Designing a minibinder against bacterial gamma-glutamylcyclotransferase

A loop tryptophan stood out at this site on bacterial gamma-glutamylcyclotransferase, its broad ring touched by both helix and loop residues of the 65-residue starting minibinder. All structures and binding outcomes described here came from calculation, not experiment.

Target sequence: MTSEPNVIFTYGTLRPDLGDRPEAHAFRASATHLGPASFQGKLYAISWYPGVVDSTDPSDRVTGDLYEIGTGPDFFEKLDTYEGCAPPWPEPYEYIRAIRDVTFNGRTESAWIYLFNWPITNQTCIESGDFANHTPRSR

Starting binder: MSKEELFDEMFAELRKYWLKTHGPVPFDIDNEEDREEILEFLKEKFGEELAEEFLEYLYDFPGYR

Predicted complex (target, then binder):
């Protein structure tokens, strides 16, 4: 039996004040914001939405926020469906929910994270690592 | 069904189509070629007006992470 973390690392529109959709508000109402954190990985503009992959280079940092997860019995069931990494979505899922170390208040914390699960081909790396400062492409 | 429920169905159908046709490669609605292919698929399956409304919804759908 492994101890599972009670926190989730967010790097996109679930972060505070980054998105106004009802789904983001529902997440934030059911979870407790803990503060800014960072993850060793690369942030991509997958399309109009972000995705993160692992990196072995310590200089690759993704800016995000930690939340303590909600206590409801279906917290992840709902979130996984929203994120497209559970049925009825087709496999292989675009994202997987995984456990990774993040840096929070100068310490290493174990956290849940949604990682991009498809190959990176021609997606743009967001060099800053911070989706909040990303300028969307023209439409 | 509600408009939101209809758009969710359209998204799921688009995802299935795209995965079957292109494999695990994300579509990019800012890419003209992808957008044209997506629009053609949606028009065929759901009609022109709804297809165009869905693309506007998709641009505003922040949805992730």
């Amino acid at each position: 039996m492994t101890s599972e973390p009670n926190v989730i690392f967010t790097y996109g529109t679930l972060r505070p004040d980054l998105g106004d959709r009802p789904e983001a508000h529902a997440f934030r109402a059911s979870a407790t914001h803990l503060g800014p954190a960072s993850f060793q990985g690369k942030l991509y503009a997958i399309s109009w939405y972000p995705g993160v992959v692992d990196s072995t280079d310590p200089s690759d940092r993704v800016t995000g926020d930690l939340y303590e997860i909600g206590t409801g019995p279906d917290f992840f069931e709902k979130l996984d469906t929203y994120e497209g990494c559970a049925p009825p979505w087709p496999e292989p899922y675009e994202y997987i929910r995984a456990i990774r170390d993040v840096t929070f208040n100068g310490r290493t914390e174990s956290a849940w994270i949604y990682l991009f699960n498809w190959p990176i081909t021609n997606q743009t790396c967001i060099e800053s690592g911070d989706f909040a400062n990303h300028t969307p492409r023209s439409r | 069904m509600s408009k939101e429920e209809l758009f969710d169905e359209m998204f799921a159908e688009l995802r299935k189509y795209w995965l079957k046709t292109h494999g695990p490669v994300p579509f990019d609605i800012d890419n003209e070629e992808d957008r044209e292919e997506i629009l053609e698929f949606l028009k065929e399956k759901f009609g022109e007006e709804l297809a165009e409304e869905f693309l506007e919804y998709l641009y505003d759908f922040p949805g992730y992470r």

That tryptophan was the target's W48. The binder's first helix lay against target W89, P90 and W118, the following loop ran past W118 and W48 toward R137, and its tail reached Y11, G12 and E83. Each trial made a pair of edits to the working design, the best binder so far, and was compared with it.

Trial 1 combined the loop edits P26→K and F61→M, and computed binding went down. The variant had no reliable pose. P26 had rested on target I46, F116 and W118, a hydrophobic patch that plausibly suits proline better than charged lysine, while F61 had hydrogen-bonded to target W48 through its backbone.

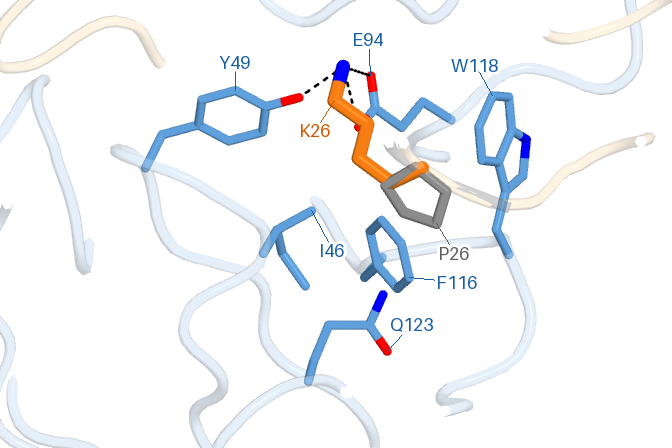
P26→K near target I46, F116 and W118, with the old side chain gray, the new one orange and target residues blue. Throughout, dashed lines are the polar contacts of just the one model drawn; the text goes by what most predictions agree on, which may be fewer bonds.

In trial 2, E4→L and L19→F in the first helix left predicted binding about level. E4 had only grazed target R21, and L19 had lain against target P90, P92 and W118. Phenylalanine preserved that hydrophobic character, but its placement was uncertain, and the starting design stayed.

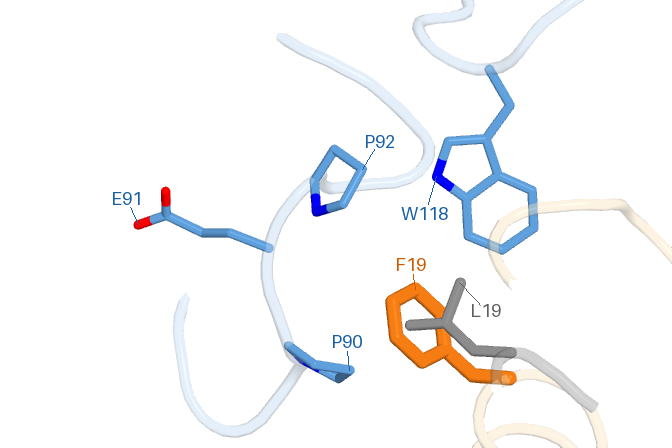
L19→F beside target P90, P92 and W118.

Trial 3 paired R15→Q in the first helix with D30→F in the following loop and gave a far better predicted binder. Arginine had touched target W89 and formed a salt bridge with E94; glutamine gave up the bridge but packed against W89, P90 and W118. Aspartate had met only target R137, whereas phenylalanine spread across W48, R137, S138 and R139. Aromatic rings pack well against tryptophan and arginine, so closer packing at either position may explain the gain. Both edits entered the working design.

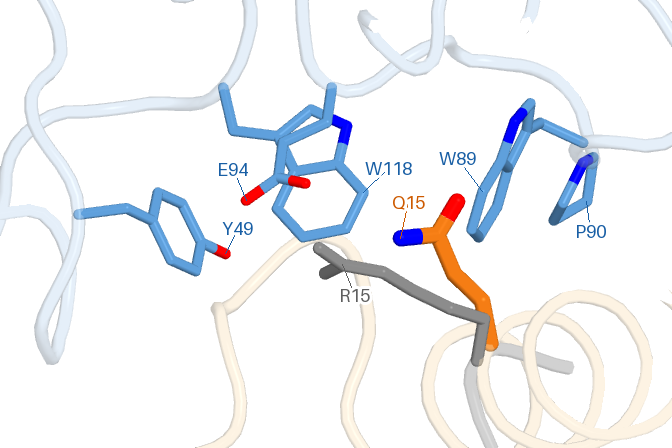
R15→Q among target W89, P90, E94 and W118.

Trial 4, Y57→F in the third helix with Y64→D in the tail, underperformed in silico. F57 settled against target R21, which tyrosine had barely reached. D64 still touched target T13 and Y82 but brought a negative charge close to E83, a likely source of repulsion.

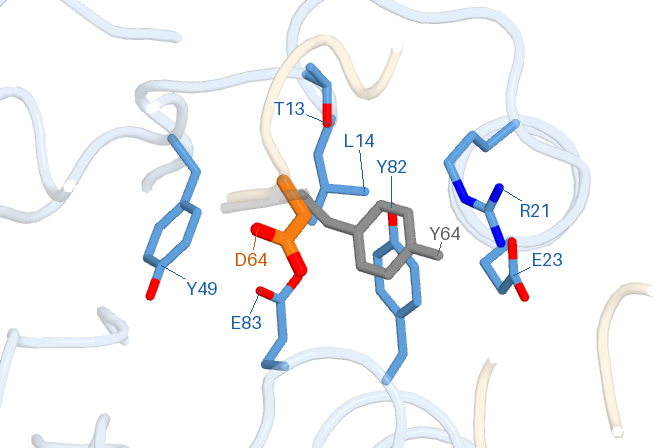
Y64→D near target T13, Y82 and E83.

The trial 5 edits, Q15→Y and F27→Q, were predicted to be severely damaging. No dependable pose emerged. Tyrosine may have been too bulky for glutamine's place among target W89, P90 and W118, and polar glutamine may have been a poor substitute for the loop phenylalanine against target W48.

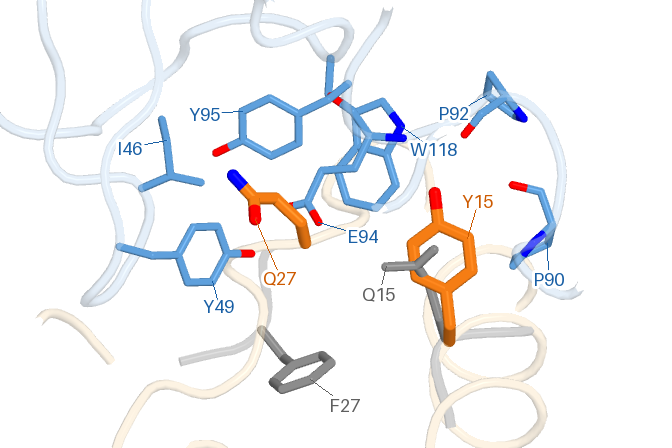
Q15→Y and F27→Q laid onto the earlier design's pose, with target I46, P90, E94 and W118.

With L19→Q and the third-helix edit E56→M in trial 6, computed binding fell sharply. Q19 kept leucine's contacts with target P90 and W118 and added a hydrogen bond to the P92 backbone, but placed a polar amide on a largely nonpolar surface. M56 replaced a salt bridge to target R139 with simple packing. Either change could have contributed.

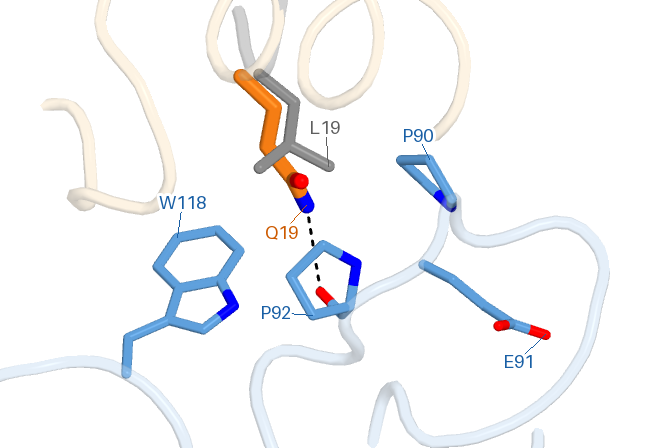
L19→Q beside target P90, P92 and W118.

Trial 7 introduced A12→I in the first helix and Y64→F in the tail, which together were predicted to be advantageous. Alanine had touched target P88, and the larger isoleucine reached W89 too. F64 lost tyrosine's backbone hydrogen bonding with target T13 but packed against L14, E23 and E83 as well as Y82. Broader nonpolar contact was a plausible explanation, and both edits were carried forward.

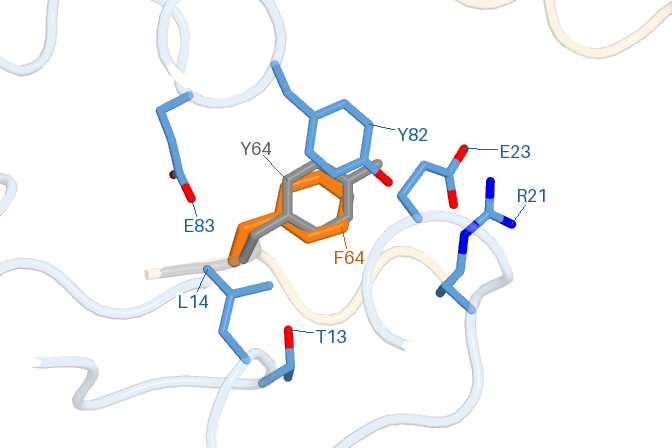
Y64→F among target L14, E23, Y82 and E83.

In trial 8, D8→L in the first helix and R35→Y in the second outperformed the working design in silico. Aspartate had made no lasting contact, while leucine lay against target W89, extending the helix's hydrophobic face. Position 35 had no persistent contact before or after, so any part it played was unexplained. Both edits were kept.

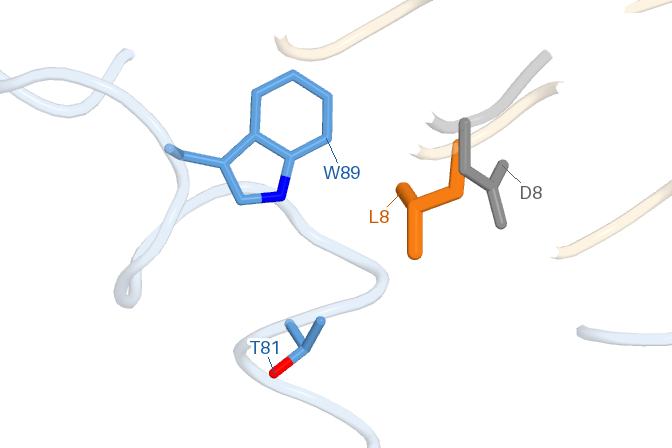
D8→L near target T81 and W89.

Trial 9 made L8→F and the loop edit D28→E, producing a poorer predicted binder. F8 reached target T81 and P88 in addition to W89, while the longer E28 lost aspartate's salt bridge to target R137 and leaned on S47. The wider reach of the ring brought no net benefit in this pairing.

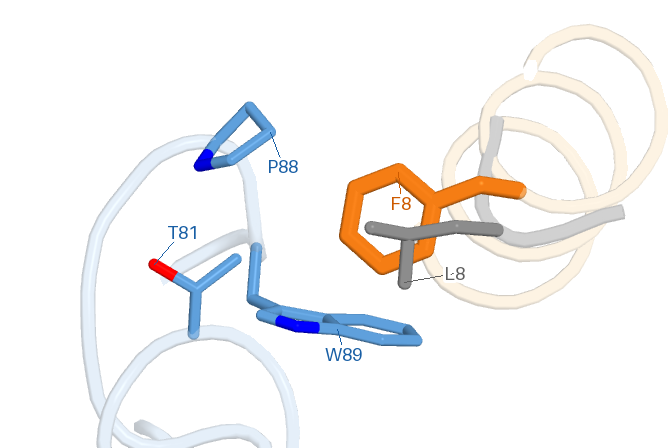
L8→F against target T81, P88 and W89.

F30→M and R65→L, in trial 10, were predicted to be harmful. Methionine kept target R137 and R139 but lost the ring's contact with W48 and S138. At the binder's C-terminus, arginine had packed on target Y11 and Y95, formed a salt bridge with E83, and hydrogen-bonded through its backbone to Y11, G12 and E83. Leucine added packing on P50 and Y114, but of those polar links it retained only the one to Y11.

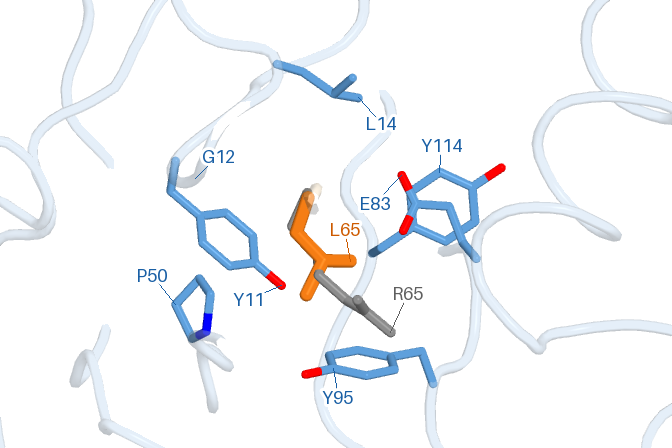
R65→L among target Y11, G12, E83 and Y95.

Computed binding dropped steeply in trial 11, with the loop edits P24→W and D28→S. Tryptophan retained proline's contacts with target W118 and P119 and added P92. Serine touched target S47 in place of the R137 salt bridge, and the bridge from binder E56 to target R139 also disappeared. Losing proline's rigidity may have unsettled the loop, though this was not tested alone.

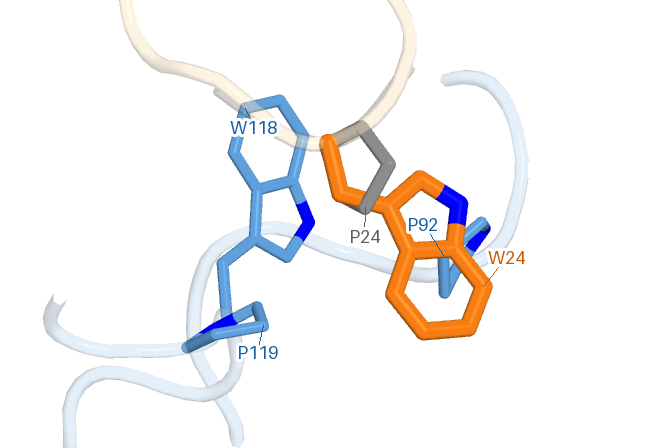
P24→W beside target P92, W118 and P119.

Trial 12, L8→I with R65→W, gave a much poorer predicted binder. Isoleucine, branched close to its backbone, scarcely reached target W89. Tryptophan contacted target T10, L14, L79 and Y114 and still hydrogen-bonded to E83, but lost the backbone pairing with Y11 and G12, suggesting that its bulk displaced the terminus.

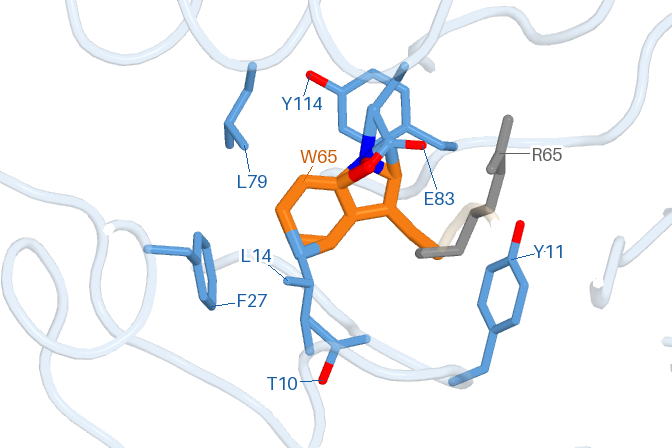
R65→W among target T10, Y11, L14, L79, E83 and Y114.

In trial 13, F30→Y and R65→F were predicted to be tolerated, with no real gain, and were not adopted. Y30 reproduced phenylalanine's contacts with target W48 and R137 through R139. F65 lacked the salt bridge but kept the backbone bonds to target Y11, G12 and E83 while packing on Y11, P50, Y95 and Y114. A positive charge there therefore seemed dispensable when both backbone bonding and packing survived.

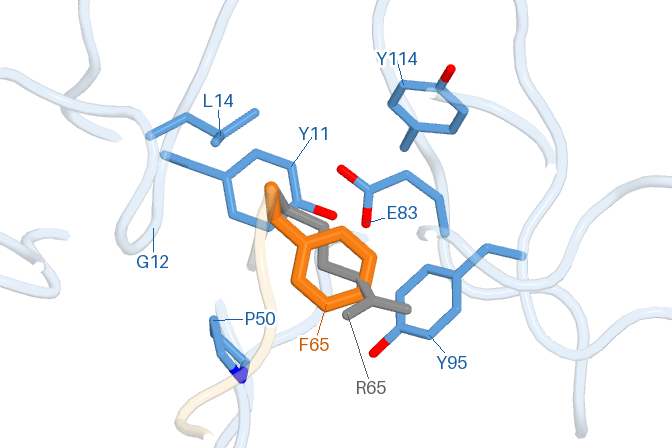
R65→F among target Y11, P50, E83, Y95 and Y114.

The loop edits F27→L and D28→N of trial 14 left computed binding essentially unchanged, and the working design stood. Leucine preserved the backbone bond to target S47 and the packing on W48. Asparagine only brushed those residues and gave up the R137 salt bridge, and binder E56 lost its bridge to target R139. Neither bridge appeared essential, which cautioned against blaming them alone for earlier losses.

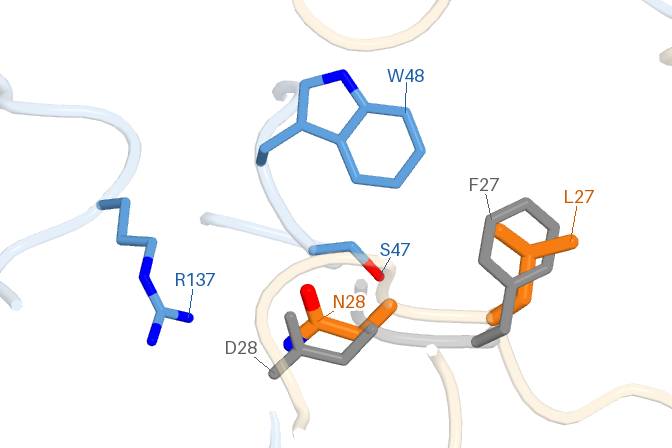
F27→L and D28→N near target S47, W48 and R137.

Trial 15 applied I12→K and F64→Y, and the variant underperformed by a wide margin in silico. Lysine still touched target P88 and W89, but carried a charge to that nonpolar surface. Tyrosine kept the packing on target E23 and Y82 and added hydrogen bonds to T13 and E23. The contacts alone did not explain the drop; the cost of partly burying polar groups was one possibility.

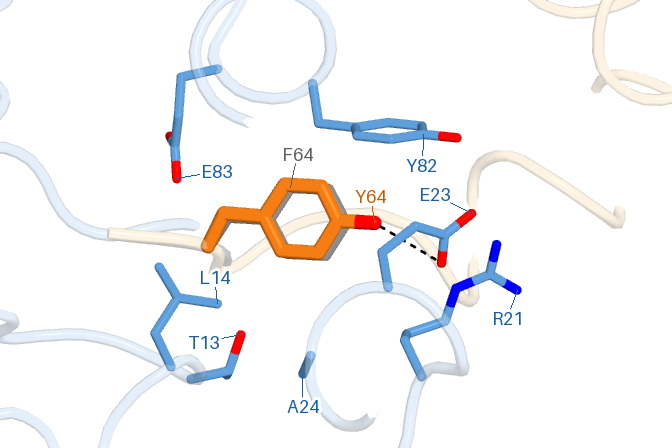
F64→Y near target T13, E23 and Y82.

Q15→I and the tail edit P62→Y were predicted to be very harmful in trial 16. The variant could not be placed with confidence. Isoleucine could not supply the hydrogen bond that Q15 by then made to target E94, and tyrosine may have crowded the spot where proline had met target T13 and R21.

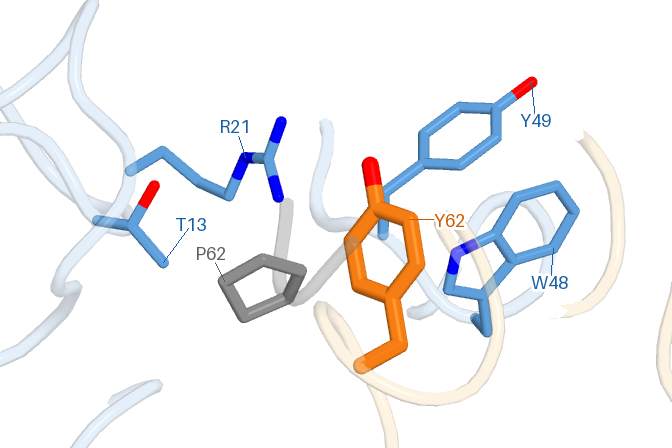
P62→Y laid onto the earlier design's pose, with target T13, R21, W48 and Y49.

Trial 17 changed the tail with P62→R and R65→G, and computed binding declined. R62 lost proline's packing and only skimmed target T13, W48 and P50. Glycine kept the backbone bonds to target Y11, G12 and E83 but had no side chain to set against Y11 and Y95, hinting that those bonds alone were insufficient.

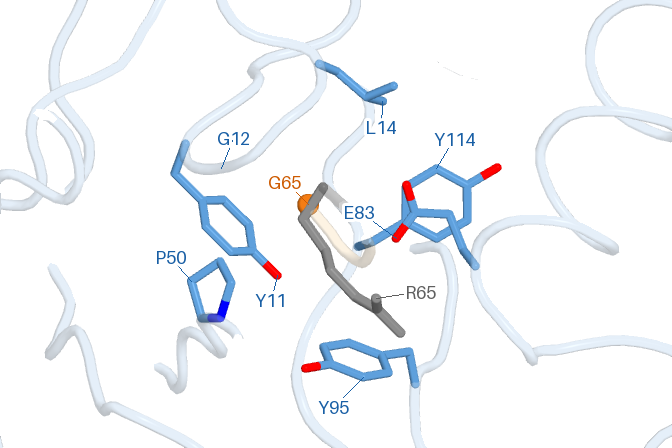
R65→G near target Y11, G12, E83 and Y95.

L19→D with F30→W made a poorer predicted binder in trial 18. Short, charged aspartate hardly touched target P90 and W118, where leucine had packed, and binder Q15 also lost W118. W30 retained target W48, R137 and R139 but not S138, so the larger ring offered no wider coverage.

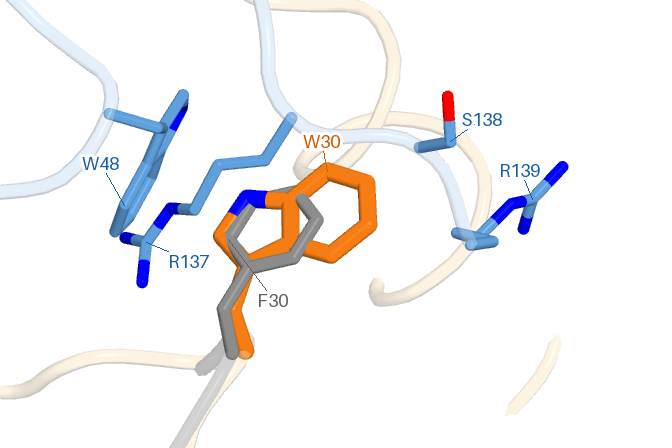
F30→W beside target W48, R137, S138 and R139.

In trial 19, Y57→Q and P62→A were predicted to be harmless but no improvement, and were set aside. Glutamine exchanged packing on target R21 for a hydrogen bond to it. Alanine moved from proline's partners, target T13 and R21, to W48 and Y49, suggesting that a small residue could be accommodated there.

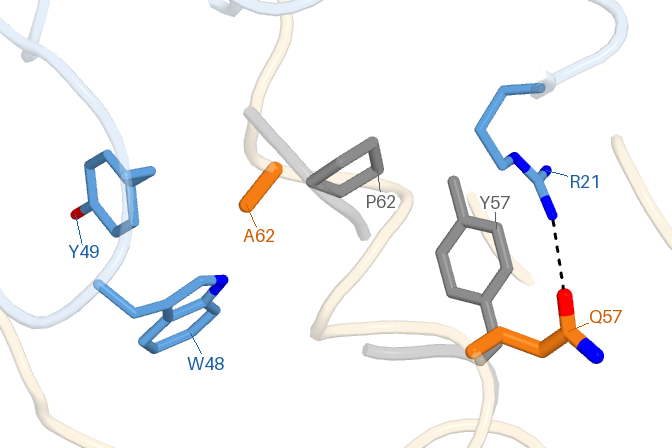
P62→A and Y57→Q with target R21, W48 and Y49, the old binder laid onto the new pose.

The best design overall was the one reached in trial 8, carrying D8→L, A12→I, R15→Q, D30→F, R35→Y and Y64→F. It was a far better predicted binder than the start, with a confidently modelled interface.

Final binder: MSKEELFLEMFIELQKYWLKTHGPVPFDIFNEEDYEEILEFLKEKFGEELAEEFLEYLYDFPGFR

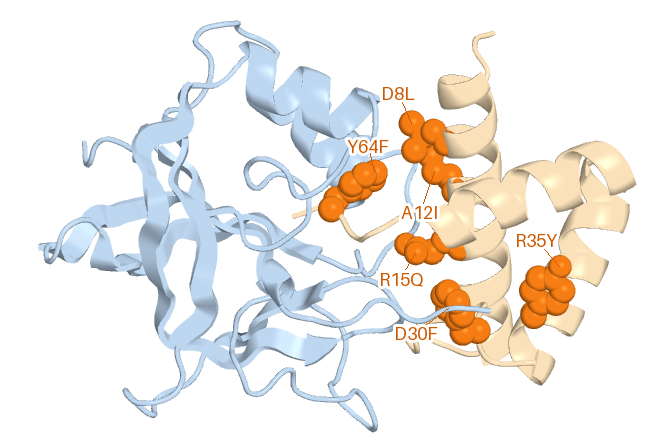
The final complex, with the target pale blue, the binder pale orange and side chains that differ from the start as orange spheres.

Because edits came in pairs, preferences at single positions remain inferences. The predictions favored a hydrophobic first-helix face over target P88, W89, P90 and W118, with leucine at binder positions 8 and 19, isoleucine at 12, and glutamine at 15 reaching target E94. In the loop they favored prolines at 24 and 26 against target W118, phenylalanine or leucine at 27 against W48, and phenylalanine or tyrosine at 30 between W48 and the target's terminal arginines. In the tail they favored a small residue at 62, phenylalanine at 64 beside target Y82, and arginine or phenylalanine at 65, packed on target Y11 and Y95 with its backbone bonded to Y11, G12 and E83.

The predictions argued against charged or polar replacements at binder positions 12, 19, 26 and 27, an acid near target E83, tyrosine or isoleucine at 15, large residues at 24 or 62, and tryptophan at 65. Overall, they favored well-fitted packing and an anchored terminal backbone over bulk or any single salt bridge.